The surface covered by this binder runs across several helices of a bacterial HTH luxR-type domain-containing protein. It includes a hydrophobic patch around a loop and a polar patch of arginine, glutamate and histidine side chains.

Target sequence: MRAPGNEPLSTREREVLALVAKGTSNRAIAVELFISEATVKTHLTHIYGKLGVKDRAAAVATAYSRGILS

Starting sequence of the 84-residue minibinder: KKYIFENENNEALVFIDRDEDLDAIQFAFKKKDGKYQGYQLALETGEIEEGVEFDSKTSKSRIEKLENFKYEFDNGKLTIEEIQ

Predicted starting complex, target first:
Amino acid sequence: MRAPGNEPLSTREREVLALVAKGTSNRAIAVELFISEATVKTHLTHIYGKLGVKDRAAAVATAYSRGILS
Amino acid sequence: KKYIFENENNEALVFIDRDEDLDAIQFAFKKKDGKYQGYQLALETGEIEEGVEFDSKTSKSRIEKLENFKYEFDNGKLTIEEIQ
Repeated sequence: MRAPGNEPLSTREREVLALVAKGTSNRAIAVELFISEATVKTHLTHIYGKLGVKDRAAAVATAYSRGILS
Repeated sequence: KKYIFENENNEALVFIDRDEDLDAIQFAFKKKDGKYQGYQLALETGEIEEGVEFDSKTSKSRIEKLENFKYEFDNGKLTIEEIQ
């Protein structure tokens, strides 16, 4: 569809997105949250779907434009 | 339901929190050799997956109250038990 998704992000997804917006690599996010890089990628895939975006840069831009992150 | 994770090399519990999106409890230890090791307990299956291992900590310890679970860490033994 033509509009990005508007599903609410979970608390953990918002946390992951905030780290992404700071330029944190997937490995560094995994270290911060003590999970695997595969689990980080799973969270990112879910985040992209909920925001209706296809990549990391678009996710960050959307997060700021919608006020998800400040 | 009760989960026990025991390893004599685990010196301190430095992370525990519930991941509601994945229906999991994530936890991590500082080991006696100075390294950190994370784990994820999948609540649906009871399976534990290893997370990353790393040599130095740049994040703060994060010990959260778990919704619907209680836990205790003592002498390398982490016990997680469902309330009700």

The binder's strands pack around target Phe34, while an acidic stretch of the binder meets target Arg12, His43 and His46. All structures and binding outcomes here are computed, not measured. Each variant is made from the current lead, the best design so far, which is initially the starting design.

## Variant 1: position 52

Tyrosine goes in place of binder Val52, which rests against target Ala30 and Val31. The replacement is predicted to reduce affinity relative to the current lead. No reliable bound structure emerges, but the ring may be too bulky here.

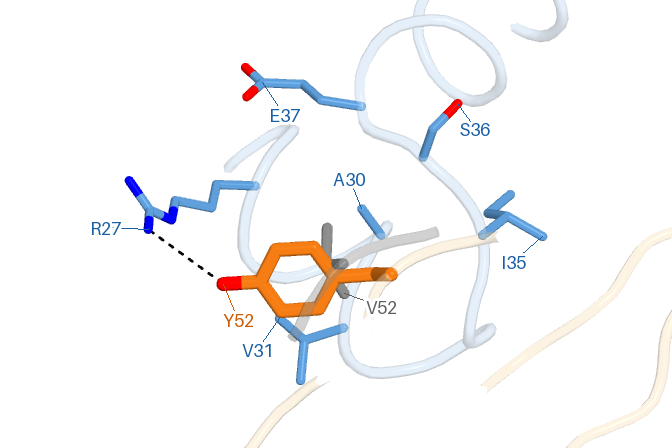
Tyrosine (orange) in place of Val52 (gray), with target residues in blue, including Ala30, Val31 and Ile35. Throughout, dashed lines are the polar contacts of just the one model drawn; the discussion ignores those that don't recur across predictions.

## Variant 2: position 51

Threonine goes in place of binder Gly51, which grazes target Phe34, Ile35 and Ser36. This variant is expected to associate about as readily as the current lead, which stays. Thr51 hydrogen-bonds to the target's Phe34 backbone and packs against its Ile35 and Ser36, but binder Val52 loses target Val31, perhaps cancelling the gain.

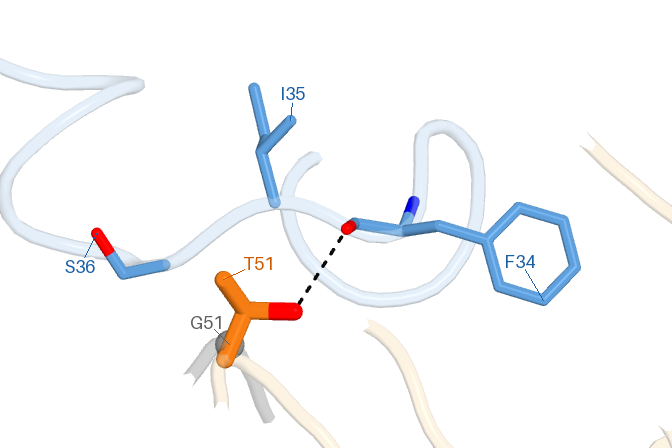
Threonine in place of Gly51, beside target Phe34, Ile35 and Ser36.

## Variant 3: positions 15 and 22

The binder takes leucine in place of Phe15, which contacts target Leu33 and Phe34, and lysine in place of Leu22, which contacts target His43. Predicted binding is far weaker, with no dependable placement on the target. Lost hydrophobic packing is plausible, but either replacement could be responsible.

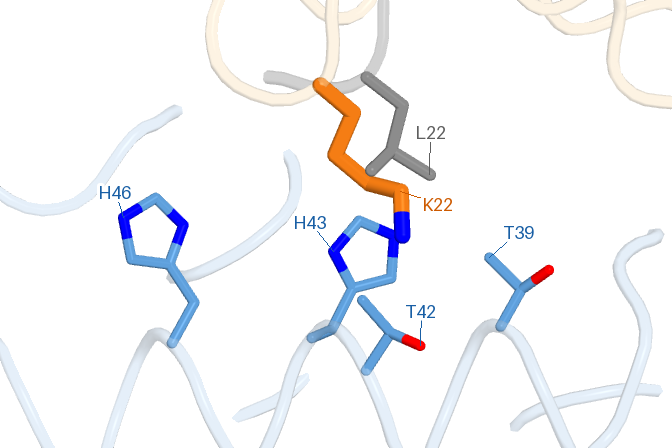
Lysine in place of Leu22, near target Thr39, Thr42, His43 and His46.

## Variant 4: positions 19 and 62

Binder Asp19 forms a salt bridge with target Arg12 and a hydrogen bond with target His43, while binder Arg62 pairs with target Glu15. Put glutamate in place of Asp19 and lysine in place of Arg62, and the modelled binder ends up weaker, its position uncertain. Both charges are conserved, suggesting that geometry matters at one site or both.

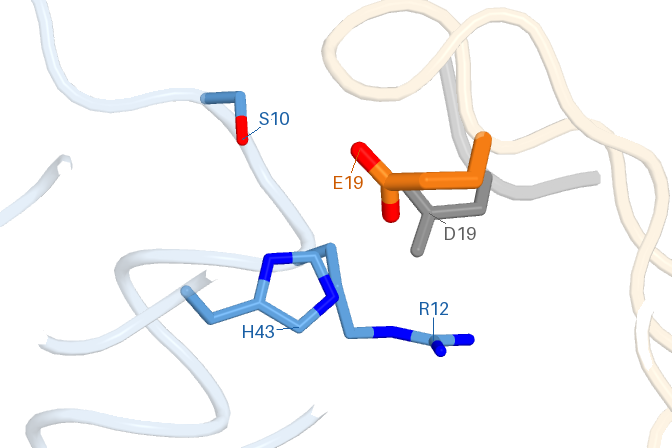
Glutamate in place of Asp19, near target Ser10, Arg12 and His43.

## Variant 5: positions 14 and 53

The binder receives leucine in place of Val14, which touches target Phe34, and aspartate in place of Glu53, which has no steady partner. Think of the pair as a predicted downgrade to binding. Leucine might crowd target Phe34, but the complex is unresolved and the two effects cannot be separated.

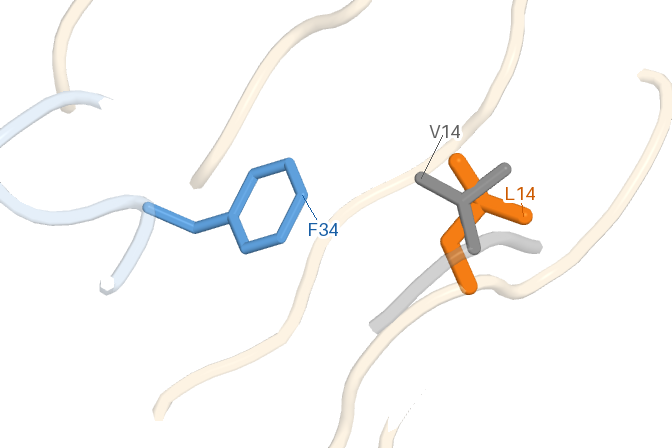
Leucine in place of Val14, beside target Phe34.

## Variant 6: position 53

Binder Glu53 makes no lasting target contact. With leucine in its place, the binder is expected to grip more loosely than the current lead. No clear binding mode appears, and the contacts do not explain the loss.

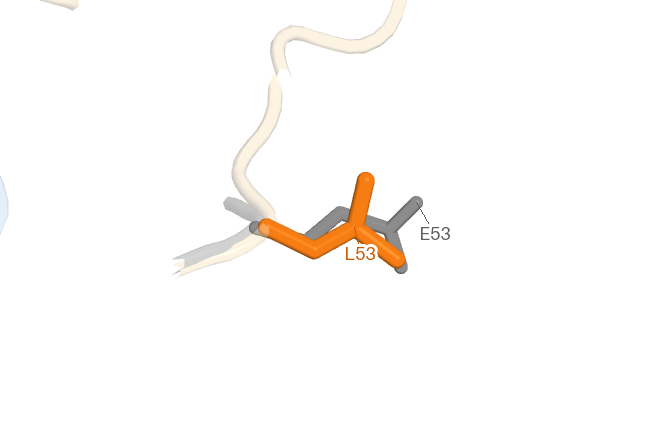
Leucine in place of Glu53, with no target residue close enough to draw.

## Variant 7: position 22

Isoleucine goes in place of binder Leu22, which lies against target His43. This is predicted to preserve affinity, and the current lead stays. Ile22 keeps the contact, and binder Asp21 gains a hydrogen bond to the same histidine. A similar hydrophobic side chain apparently serves equally well.

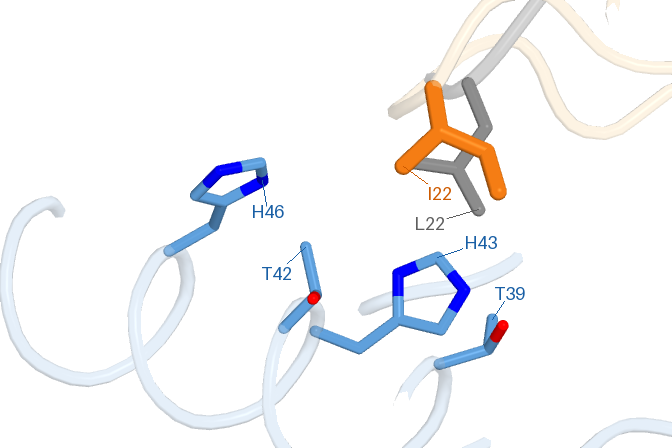
Isoleucine in place of Leu22, near target Thr39, Thr42, His43 and His46.

## Variant 8: position 40

Leucine goes in place of binder Gln40, which lightly brushes target Ile35 and Thr39. The variant is computed to associate less readily than the current lead. Its placement is uncertain, and such faint original contacts offer little explanation.

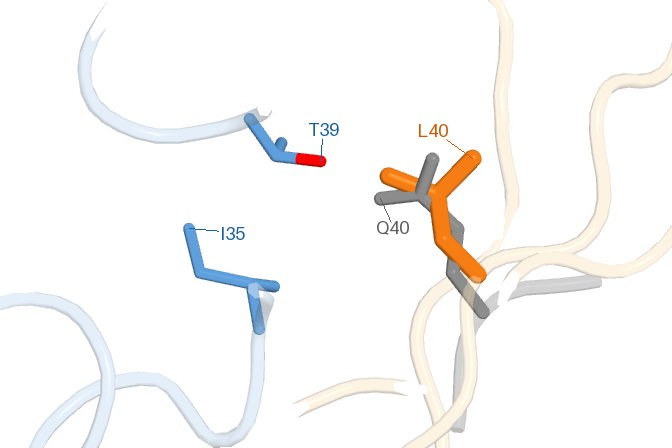
Leucine in place of Gln40, near target Ile35 and Thr39.

## Variant 9: position 26

Valine goes in place of binder Gln26, which hydrogen-bonds to target Arg12 and packs against target Ile35. Far weaker binding is expected, and no trustworthy complex emerges. A wholly nonpolar side chain may be poorly suited to a site beside arginine.

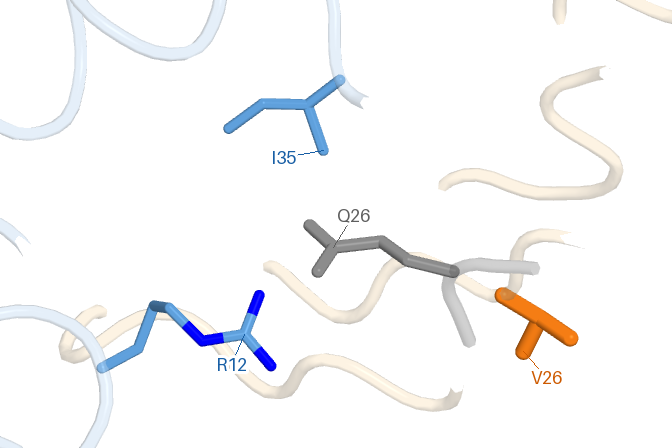
Valine in place of Gln26, laid onto the earlier design's pose, with target Arg12 and Ile35.

## Variant 10: positions 26 and 50

Binder Gln26 contacts target Arg12 and Ile35, and binder Glu50 just reaches target Ser36. Put arginine in place of Gln26 and histidine in place of Glu50, and the result is a weaker predicted binder with no settled orientation. Repulsion from target Arg12 is plausible, although the histidine may also contribute.

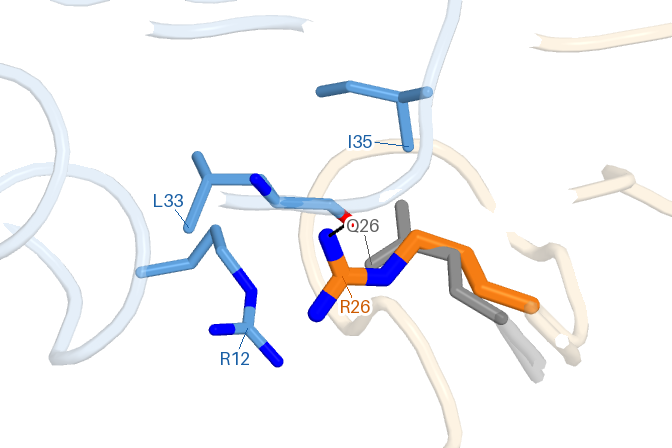
Arginine in place of Gln26, near target Arg12, Leu33 and Ile35.

## Variant 11: position 20

Aspartate goes in place of binder Glu20, a loop residue without a steady target contact. This is a predicted upgrade to binding, and the variant becomes the current lead.

Asp20 packs against and hydrogen-bonds to target Ser10 and Thr11, and also bonds to the backbone of target Thr11 and Arg12. Binder Asp21 gains a hydrogen bond to target His43, while binder Val52 loses target Ala30. Backbone NH groups at the start of a helix lack partners within it, and the shorter side chain probably holds its carboxylate at a suitable distance to cap them.

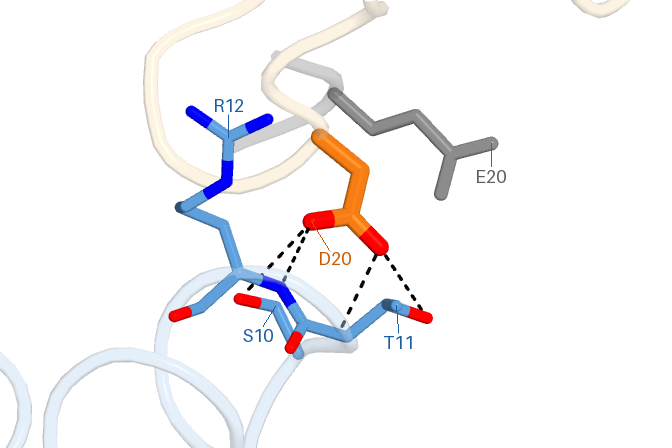
Aspartate in place of Glu20, beside target Ser10, Thr11 and Arg12.

## Variant 12: positions 50 and 64

Neither Glu50 nor Glu64 of the current lead steadily touches the target. With leucine in place of Glu50 and glutamine in place of Glu64, the binder is predicted to grip far more tightly, and both are carried forward.

Leu50 only skims target Ser36 and Gln64 finds no regular partner, but binder Val52 gains a backbone-to-backbone hydrogen bond with target Ile35. Better seating of that strand or reduced negative charge may help, though neither replacement can be credited alone.

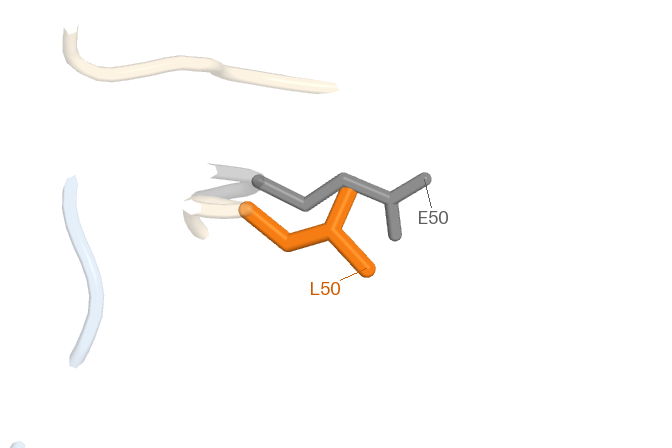
Leucine in place of Glu50, with no target residue close enough to draw.

## Variant 13: position 20

Glutamate goes in place of binder Asp20, which bonds to target Ser10, Thr11 and Arg12. This reversal is predicted to reduce affinity greatly. Glu20 holds none of those contacts, and the binder's Arg18 backbone, Asp19 and Asp21 each lose an interaction with target Arg12 or His43. The extra methylene seems to unsettle the whole stretch.

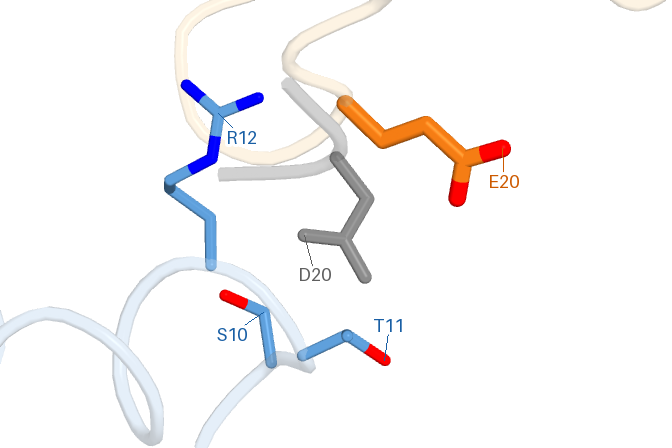
Glutamate in place of Asp20, near target Ser10, Thr11 and Arg12.

## Variant 14: positions 20 and 40

The binder takes glutamate in place of Asp20, the partner of target Ser10 through Arg12, and leucine in place of Gln40, near target Ile35. It is expected to associate far less readily than the current lead. No convincing complex forms in the model, consistent with each replacement being unfavorable alone.

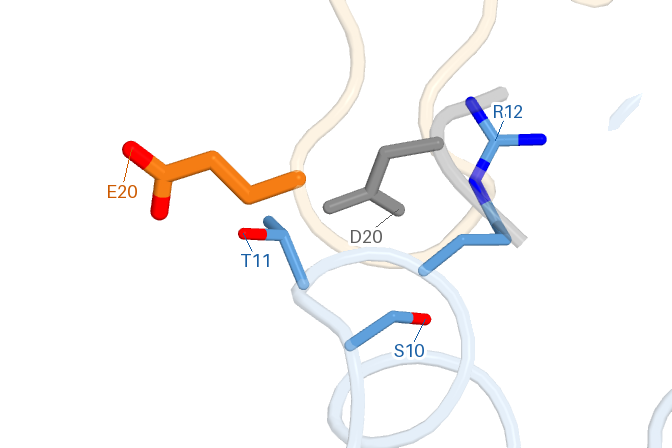
Glutamate in place of Asp20, laid onto the earlier design's pose, with target Ser10, Thr11 and Arg12.

## Variant 15: position 15

Methionine goes in place of binder Phe15, which leans on target Leu33 and Phe34. Computed binding is weaker than for the current lead. Met15 keeps only the Phe34 contact. Despite some new packing elsewhere, binder Tyr36 loses target Phe34, binder Val52 loses target Val31, and the binder's Arg18 backbone releases target Arg12. A rigid ring probably organizes this patch better than a flexible chain.

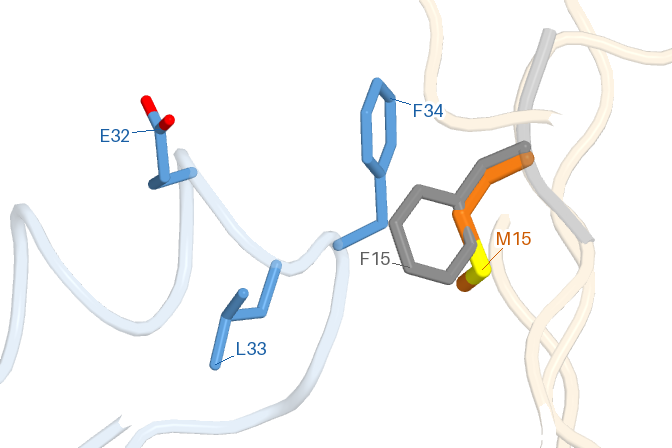
Methionine in place of Phe15, beside target Glu32, Leu33 and Phe34.

## Variant 16: position 26

Binder Gln26 still hydrogen-bonds to target Arg12 and touches target Ile35. Put threonine in its place, and the modelled binder ends up stronger, becoming the current lead. Thr26 trades both contacts for packing against target Phe34, so the hydrogen bond is dispensable. Similarly shaped valine fares badly, which suggests that the hydroxyl matters, although that comparison involves an earlier lead.

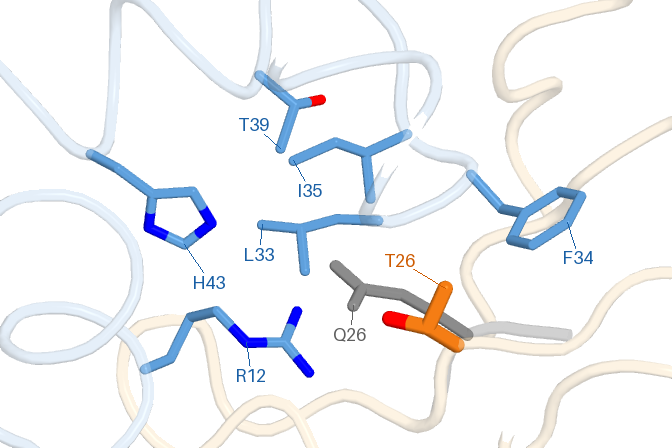
Threonine in place of Gln26, with target residues including Arg12, Phe34 and Ile35.

## Variant 17: positions 22 and 62

The binder receives tyrosine in place of Leu22, which touches target His43, and glutamine in place of Arg62, which pairs with target Glu15 near the like-charged target Arg12. Together they are a large predicted downgrade.

Tyr22 packs against target Thr39, Thr42 and His43 and hydrogen-bonds to that Thr42. However, the salt bridge disappears, as do the backbone hydrogen bonds of binder Arg18 and Val52. These losses may outweigh the gains, though neither replacement is tested alone.

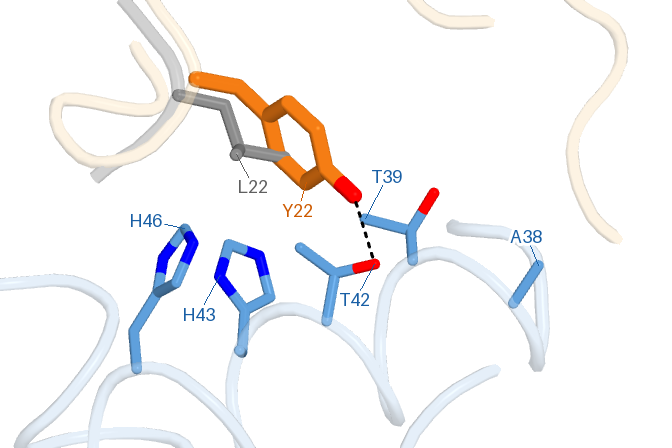
Tyrosine in place of Leu22, with target residues including Thr39, Thr42 and His43.

## Variant 18: position 20

In the current lead, which now carries Thr26, Asp20 still engages target Ser10, Thr11 and Arg12. With glutamate in place of Asp20, the binder is expected to grip far more loosely. Those contacts vanish, along with binder Arg18's backbone bond. New contacts from binder Thr26 to target Ile35 and from the binder's Glu53 backbone to target Arg27 apparently cannot compensate.

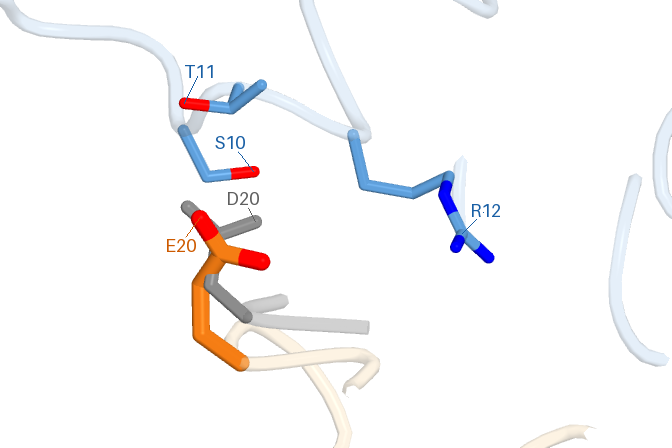
Glutamate in place of Asp20, beside target Ser10, Thr11 and Arg12.

## What the target asks of a binder

The best design overall is variant 16, which carries Asp20, Thr26, Leu50 and Gln64. It is predicted to bind far better than the starting design, through a confidently modelled interface.

Final sequence: KKYIFENENNEALVFIDRDDDLDAITFAFKKKDGKYQGYQLALETGEIELGVEFDSKTSKSRIQKLENFKYEFDNGKLTIEEIQ

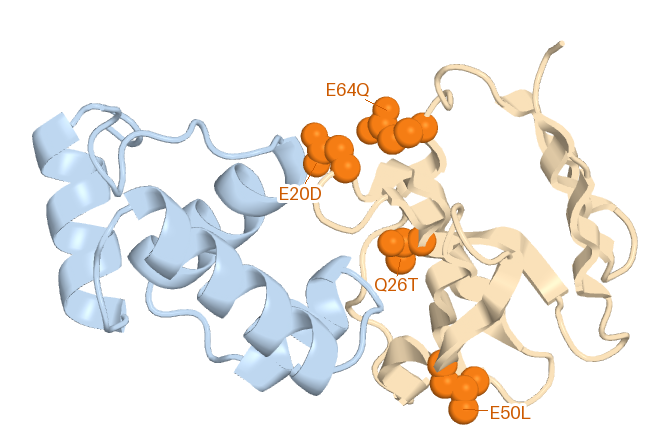
The final complex, with the target pale blue, the binder pale orange and side chains that differ from the start as orange spheres.

Around target Phe34, the predictions favor a close-fitting, largely hydrophobic surface made from the binder's aromatic Phe15, Tyr36 and Phe54 and compact Val14, Thr26, Ala28 and Val52. They also favor binder Leu50 and Gln64 as a pair, accompanied by a backbone bond from binder Val52 to target Ile35.

At the polar patch, they favor short acidic side chains. Binder Asp17 and Asp19 pair with target Arg12, binder Asp20 caps the helix beginning at target Thr11, and binder Asp21 bonds to target His43 and His46. Leucine or isoleucine suits binder position 22, and binder Arg62 supplies a salt bridge to target Glu15.

Within the binder, the predictions argue most strongly against glutamate at 20 and valine at 26, and also against methionine at 15, tyrosine at 52 and leucine at 40 or 53. Added contacts do not guarantee better predicted binding when existing packing or backbone bonds are lost.